User: A loop tryptophan sits in the site this 70-residue minibinder faces on very short patch repair endonuclease from Bifidobacterium.

Target: MRGRSTGPAILVGVARTPSADSPYARGTRSYTMSRIRGKDTSIEKTVRSYLFARGFRFRKNDKRYPGHPDIVLPKYRTIVFVNGCFWHMHEGCESFHMPKSNVEFWTAKLTRNRDRDRRQHEQLRQMGWHVIDVWECELRGDAREARLERLAREIAEGV

Starting binder: SAYRRLLNRKYDELMKEMAAHFKKVEAQRAANGGEDGPEEQVQANLREFDRLMKRLNRLQQDFWEYYQAQ

Co-folded model of the target and the binder:
Amino acid sequence: MRGRSTGPAILVGVARTPSADSPYARGTRSYTMSRIRGKDTSIEKTVRSYLFARGFRFRKNDKRYPGHPDIVLPKYRTIVFVNGCFWHMHEGCESFHMPKSNVEFWTAKLTRNRDRDRRQHEQLRQMGWHVIDVWECELRGDAREARLERLAREIAEGV
Amino acid sequence: SAYRRLLNRKYDELMKEMAAHFKKVEAQRAANGGEDGPEEQVQANLREFDRLMKRLNRLQQDFWEYYQAQ
């Protein structure tokens, strides 16, 4: 028997790390014991709970695929990533601001993450998967329900 | 605006703390042959990271609310 939960109250399961250089990068014990999402733990759970309640069935955090996707729906040949806006460098988003201190440090880490995300998404698409990103900012306030309804349609209709 | 500048200052301070935290954890691993150290140290690092992430989430919410009010 394994799996004693010892993490903080917001142990997160965001599949992608800030960068390959991060102390929380894949392949470390810290990454395995922690899913870094901050409030994102609740947004990932919110997305999964919404889809489950709508009759969708899926695999969670599937390690067999590039990016260890948060949600894999084989019936629809669809993969859904639930992304924190800072760690995945959501450009143009009101929630993302490039840090003005330690600029070289943060630029290197965030651009490596973004470039890795792009490569992994392209790999998945080349494998025949429909790839959908759900951003943290899309789930704030009154916009949350509409975004989740759209997500369900994107999955069911293959758009 | 004075409020926007306050938010930016808080963000910059947070990012400095986050960078320092990453550097600390990386140094601890280097001292341990590239691997995580004792369980207590790993848990302490995760608690600090959790605290920093809660501040980041709050700041992102504060920025979002500010832009909604514009």

How are changes to the binder judged?

Expert: Each variant is compared with the working design, the best so far. All structures and outcomes are computed, with nothing measured in a lab.

User: What do K16E and Y67R do to the strength of the complex?

Expert: They are predicted to strengthen it, and both enter the working design. On the binder's second helix, Arg67 rests against target Glu94 as the tyrosine did, but adds a salt bridge. On the first helix, Glu16 keeps the lysine's contact with target Ser101. The new charge pair is a plausible cause, though neither change is tested alone.

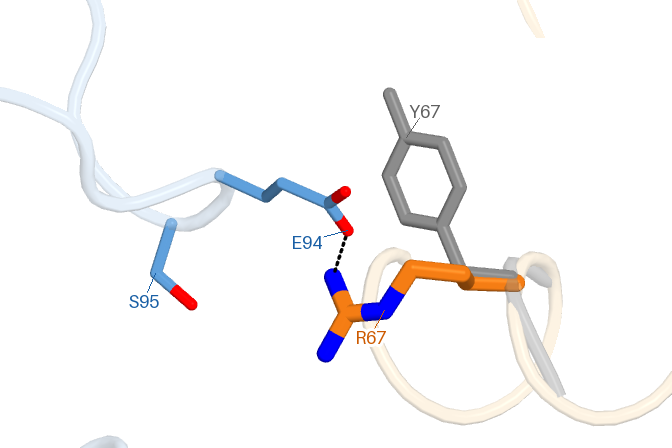
Y67R beside target Glu94 and Ser95, with the old side chain gray, the new one orange and target residues blue. Only one of the repeated predictions is pictured each time, with dashes for its possible hydrogen bonds; a bond that most other predictions lack is treated as absent in the text.

User: Briefly: A19L, R29L and Q60N, and binding?

Expert: They greatly impair predicted binding. Binder Leu19 loses the alanine's contact with target Trp106, and Leu29 cannot make the arginine's hydrogen bond to the backbone of target Pro23. Binder Asn60 bonds through its backbone to target Arg140, but the pose shifts and binder His21 leaves target Tyr24. No single change can be blamed.

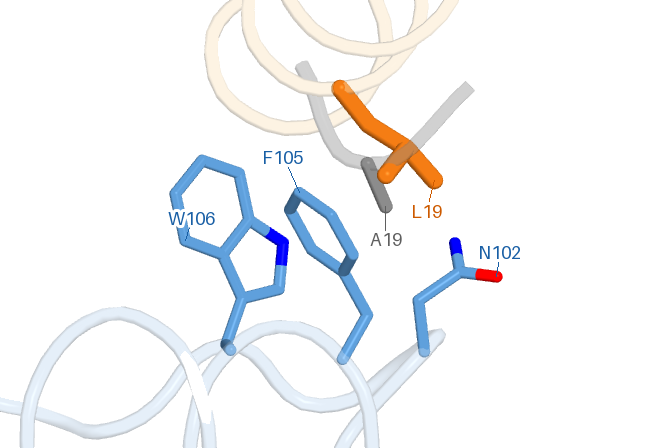
A19L with target Asn102, Phe105 and Trp106.

User: How would D50E change the binder's engagement with the target?

Expert: It leaves modelled engagement about unchanged. Either acid on the second helix forms a salt bridge with target Arg37, suggesting that length matters little here. The working design keeps Asp50.

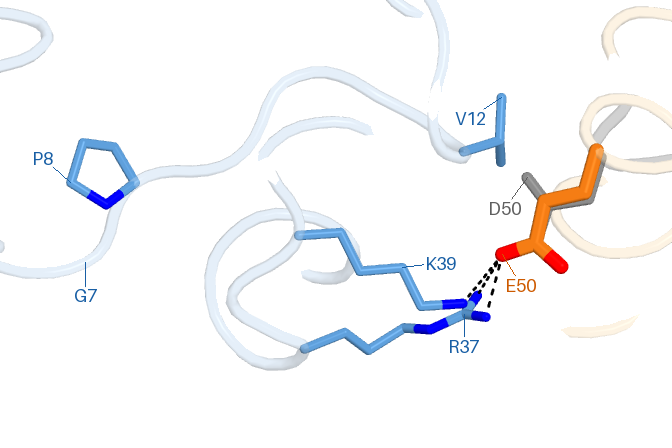
D50E near target Arg37 and Lys39.

User: Would N57W hurt how this binder sticks to the target?

Expert: No, no real effect is predicted. The asparagine only grazes the target, whereas tryptophan lies against target Leu11 through Val14 and Arg140. Losses may offset this: binder Phe22 leaves target Trp106, and binder Asp50 loses its salt bridge.

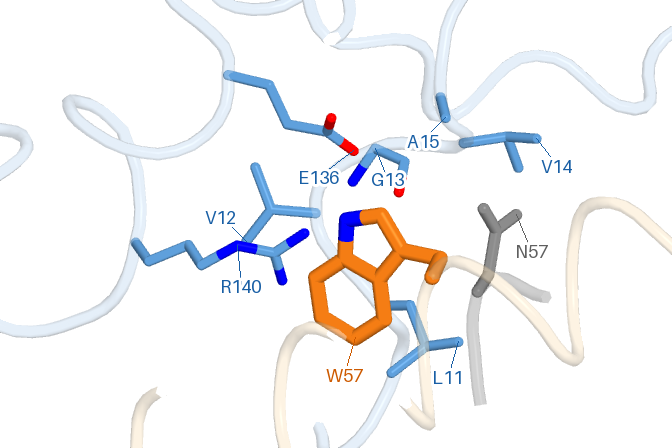
N57W with target Leu11 through Ala15, Glu136 and Arg140.

User: Does M18E leave the binder's affinity intact?

Expert: No, predicted affinity drops sharply. Met18, on the first helix, nestles against target Trp87, the loop tryptophan, and Trp106. With glutamate, the binder cannot be placed reliably, probably because burying a charge against those rings is costly.

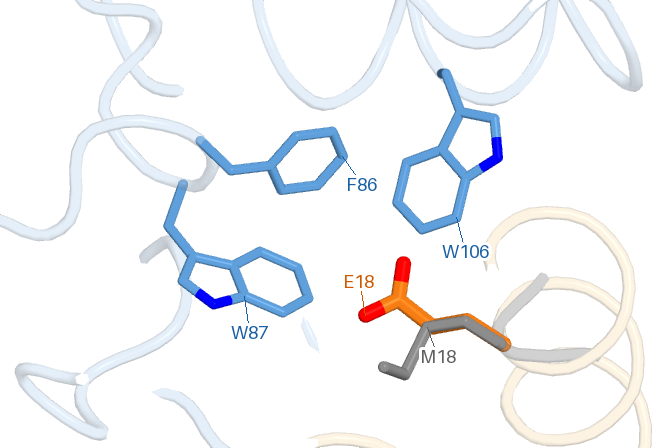
M18E overlaid on the earlier pose, with target Phe86, Trp87 and Trp106.

User: Suppose K54V were present. Would this become a poorer binder?

Expert: No, it is expected to be about as good as before. Binder Lys54 has no lasting partner and valine only brushes target Val12, so little seems at stake.

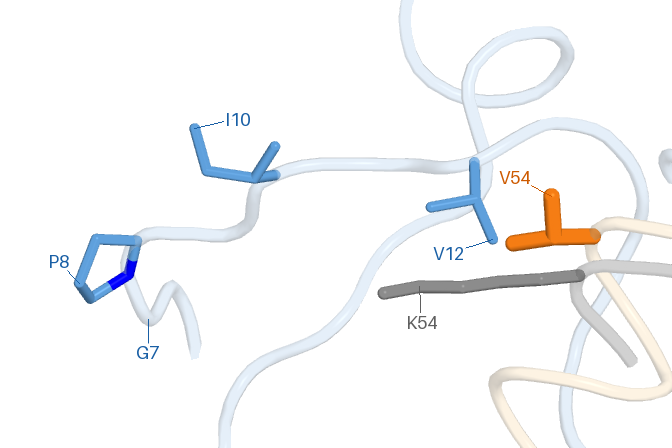
K54V near target Pro8, Ile10 and Val12.

User: What do K23H, R29I and F49H do to the strength of the complex?

Expert: Nothing notable in the prediction, although the binder repositions. Its His23 keeps target Phe105 but loses the hydrogen bond to Asn102. Its Ile29 trades target Pro23 for Ser30 and Met33, and its His49 trades target Pro18 and Tyr24 for packing and a backbone hydrogen bond at Ile36. Gains may balance losses.

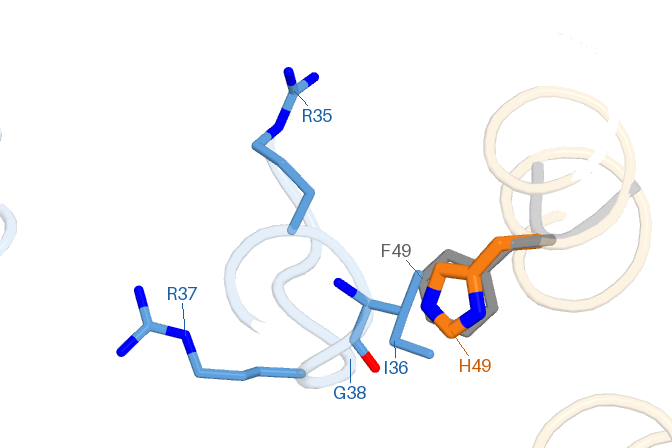
F49H near target Ile36 and Arg37, with the old binder overlaid on the new pose.

User: Briefly: M18Q with F63W, and binding?

Expert: They severely impair predicted binding, leaving no trustworthy placement. In the working design, Met18 touches target Trp87 and Trp106, and binder Phe63 touches target His97. Given M18E, a polar residue at 18 is suspect even without a charge, but F63W may contribute.

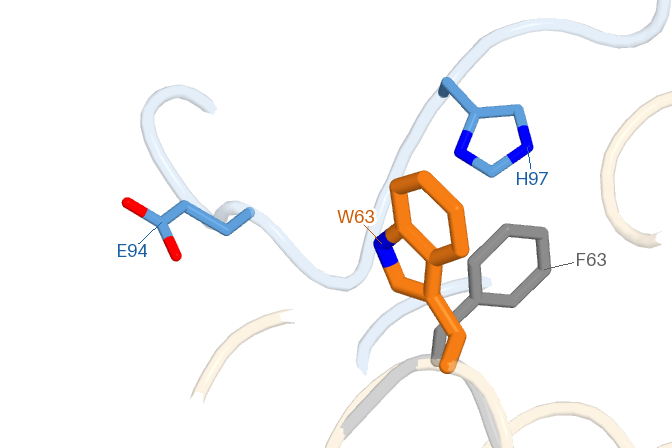
F63W overlaid on the earlier pose, with target Glu94 and His97.

User: How would M53Q change engagement?

Expert: It strengthens modelled engagement and joins the working design. Met53, on the second helix, lies against target Val14 and Trp87. Glutamine gives up Val14 but stays against Trp87 and hydrogen-bonds to it, while binder Glu16 gains a hydrogen bond to target Ser101. Tryptophan's ring NH can donate to an amide oxygen, which may explain the gain.

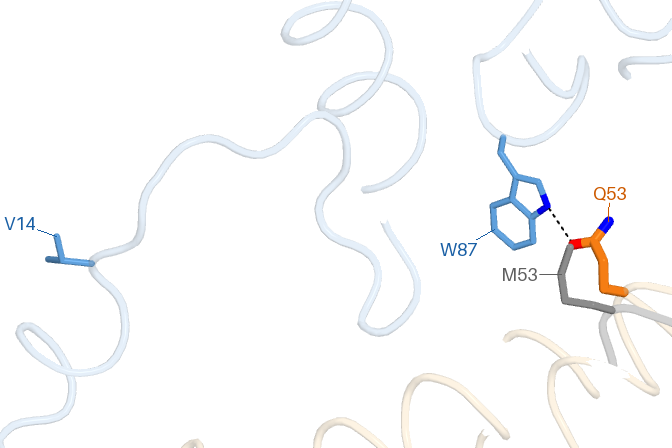
M53Q with target Val14 and Trp87.

User: Would N45R hurt how the binder sticks?

Expert: No, no real effect is expected. Binder residue 45 hydrogen-bonds to target Tyr24 through its backbone, which arginine does just as asparagine did.

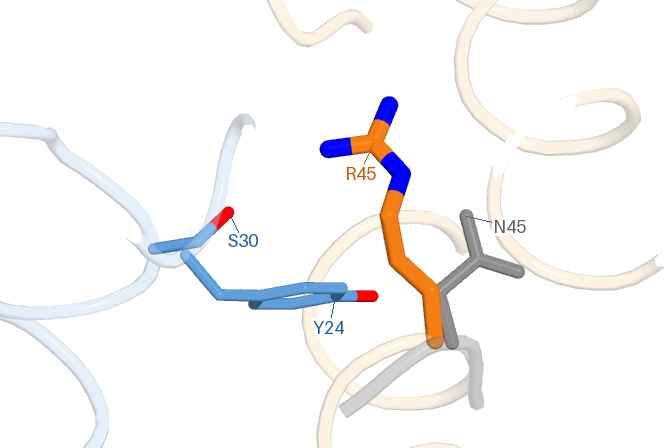
N45R near target Tyr24 and Ser30.

User: Do A19W and N57R leave affinity intact?

Expert: Yes, predicted affinity is intact. Binder Trp19 meets target Asn102, Phe105 and Trp106 as alanine did, and position 57 still only skims target Glu136. Bulk at 19 is therefore unlikely by itself to explain the earlier loss involving A19L.

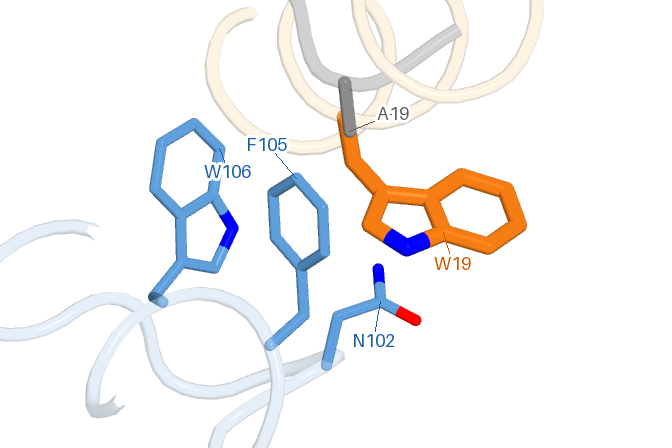
A19W with target Asn102, Phe105 and Trp106.

User: Suppose M18L and Q53Y were present. Would this become a poorer binder?

Expert: Yes, a poorer one, by prediction. Binder Leu18 retains methionine's contacts with target Trp87 and Trp106. Binder Tyr53 touches Trp87 but lacks glutamine's hydrogen bond. That loss is a reasonable explanation, though leucine's branched shape could also matter.

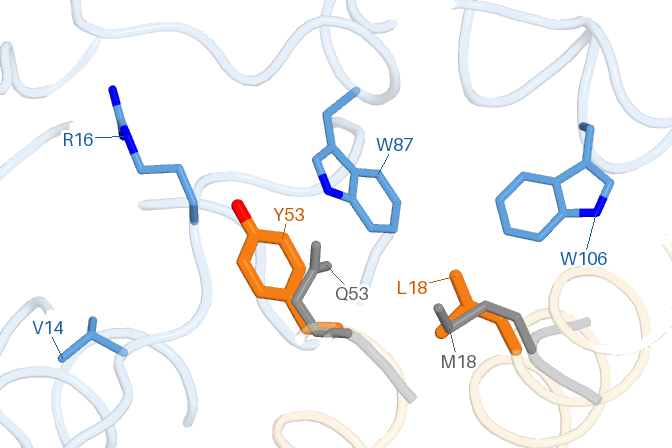
Q53Y and M18L with target Val14, Arg16, Trp87 and Trp106.

User: What do L56T, W64D and R67Y do to the strength of the complex?

Expert: They weaken the modelled complex and move the binder. Its smaller Thr56 loses target Phe86 and Trp87, its Asp64 loses tryptophan's packing against target Arg140 and Gly141, and its Tyr67 swaps the salt bridge with target Glu94 for contact with Arg4 and Gly7. These second-helix contacts go together, so their individual weights are unclear.

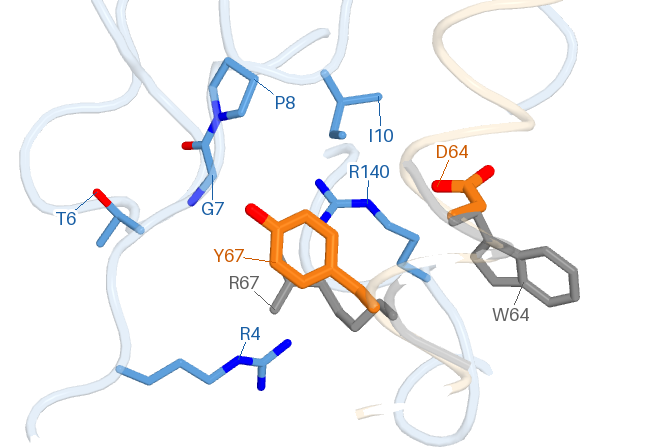
R67Y and W64D near target Arg4, Gly7 and Arg140, with the old binder overlaid on the new pose.

User: Briefly: R4L and binding?

Expert: No appreciable effect is predicted. Arg4, early in the first helix, hardly reaches target His97, and leucine finds no consistent partner.

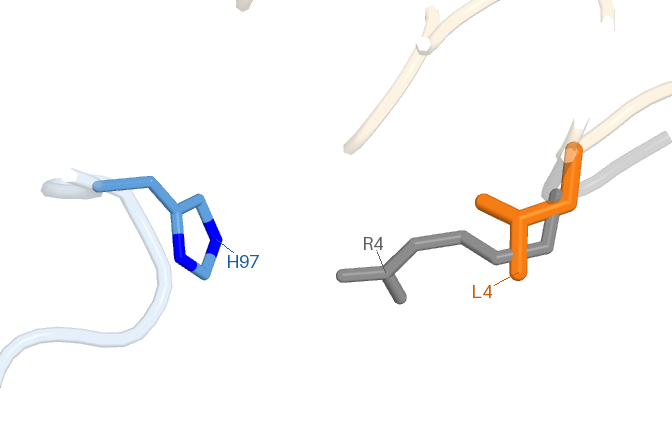
R4L near target His97.

User: How would G37E, R47Y and Q68N change engagement?

Expert: They leave computed engagement much the same. In the binder's loop, position 37 only grazes the target either way. On the second helix, Tyr47 gives up a faint contact with target Arg37, and position 68 has no stable contact before or after.

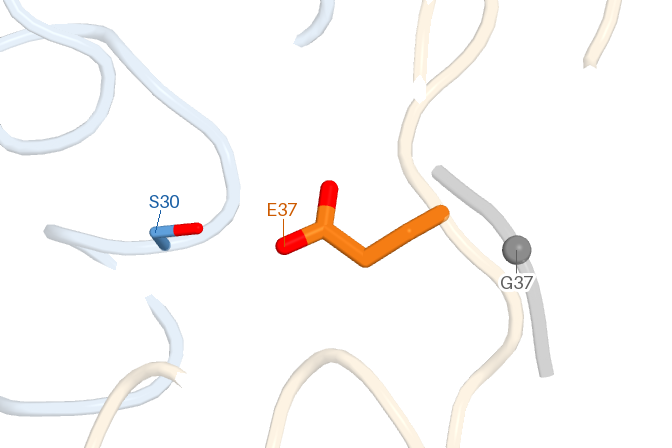
G37E near target Ser30.

User: Would V25H, E39M and W64V hurt how the binder sticks?

Expert: No, the prediction shows no real effect. Binder His25 exchanges target Pro23 for Tyr24 and a hydrogen bond to Ser30. Binder Met39 replaces a salt bridge to target Arg29 with packing against that residue and Met33. Binder Val64 still reaches target Arg140, so a large ring may be unnecessary there.

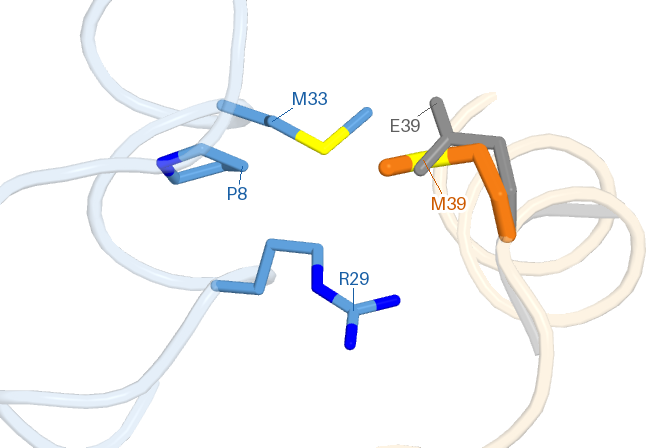
E39M with target Pro8, Arg29 and Met33.

User: Do H21N, Q53M and Q60N leave affinity intact?

Expert: No, predicted affinity drops. Each change removes a hydrogen bond: from position 21 to target Tyr24, from 53 to target Trp87, and from 60 to the backbone of target Ser95. Reversing M53Q probably accounts for some of the loss, since that position was compared alone.

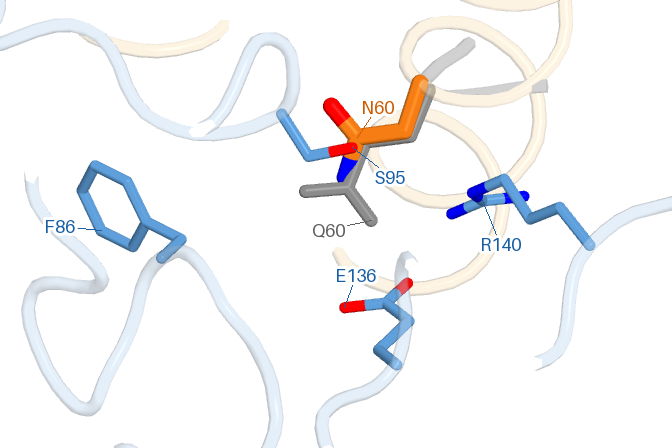
Q60N with target Phe86, Ser95, Glu136 and Arg140.

User: Suppose D12E, K23L and L46E were present. Would this become a poorer binder?

Expert: No, it is predicted to be a better one, and all three enter the working design. Where binder Asp12 made only glancing contact, the longer glutamate lies against target Pro99 and Lys100 and hydrogen-bonds to the latter's backbone. Binder Leu23 keeps target Phe105 but loses the bond to Asn102. Binder Glu46 exchanges packing against target Tyr24, Met33 and Ser34 for a salt bridge with Arg37. Extra reach and charge pairing may both help, but the pose also moves, and the credit cannot be divided.

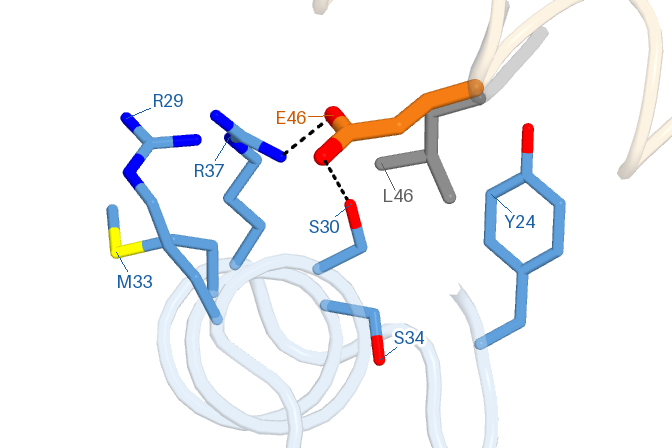
L46E with target Tyr24, Met33, Ser34 and Arg37.

User: What does A31L do to the strength of the complex?

Expert: Nothing notable is predicted. Neither residue, late in the first helix, holds a lasting target contact. The pose shifts, for reasons the contacts do not explain.

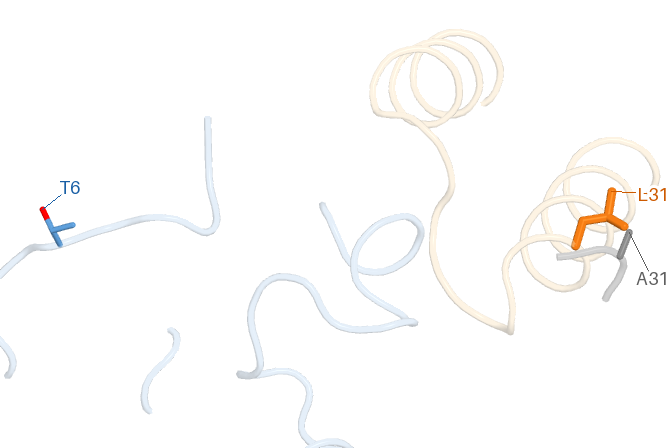
A31L with target Thr6.

User: Which design ranks best overall?

Expert: The one carrying D12E, K16E, K23L, L46E, M53Q and Y67R. Its interface is confidently modelled, and its predicted binding is far better than the starting binder's.

Sequence: SAYRRLLNRKYEELMEEMAAHFLKVEAQRAANGGEDGPEEQVQANEREFDRLQKRLNRLQQDFWEYRQAQ

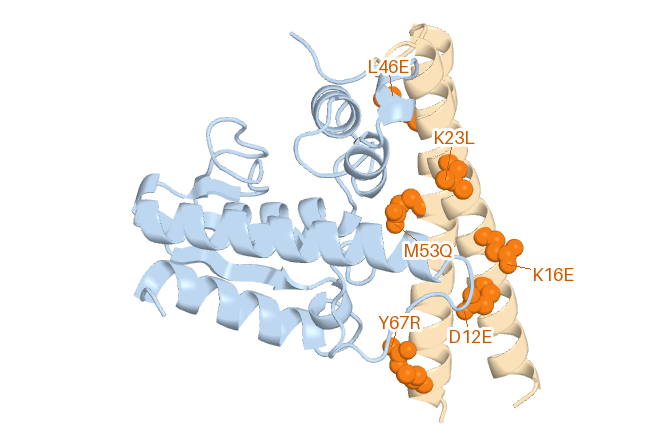
The whole final complex, with the target pale blue, the binder pale orange and side chains that differ from the start as orange spheres.

User: What does this target want from a binder?

Expert: The predictions favor a nonpolar core, formed by binder Met15, Met18, Phe22, Phe49 and Leu56, against the target's aromatic Tyr24, Phe86, Trp87, Phe105 and Trp106. The clearest evidence concerns target Trp87: single changes favor methionine over glutamate at binder position 18, and a hydrogen-bonding glutamine over methionine at 53.

Around that core, grouped changes favor binder Arg67 opposite target Glu94, binder Glu46 opposite target Arg37, and binder Glu12 reaching the backbone of target Lys100. Binder positions 4, 31, 45, 54 and 57 tolerate the substitutions tried, and extra contact alone, as with N57W, need not help.

The predictions argue against charged or polar residues at binder position 18 and against giving up Gln53. Less certainly, because the changes come in groups, they disfavor shortening Gln60 or placing small polar residues at 56 and 64.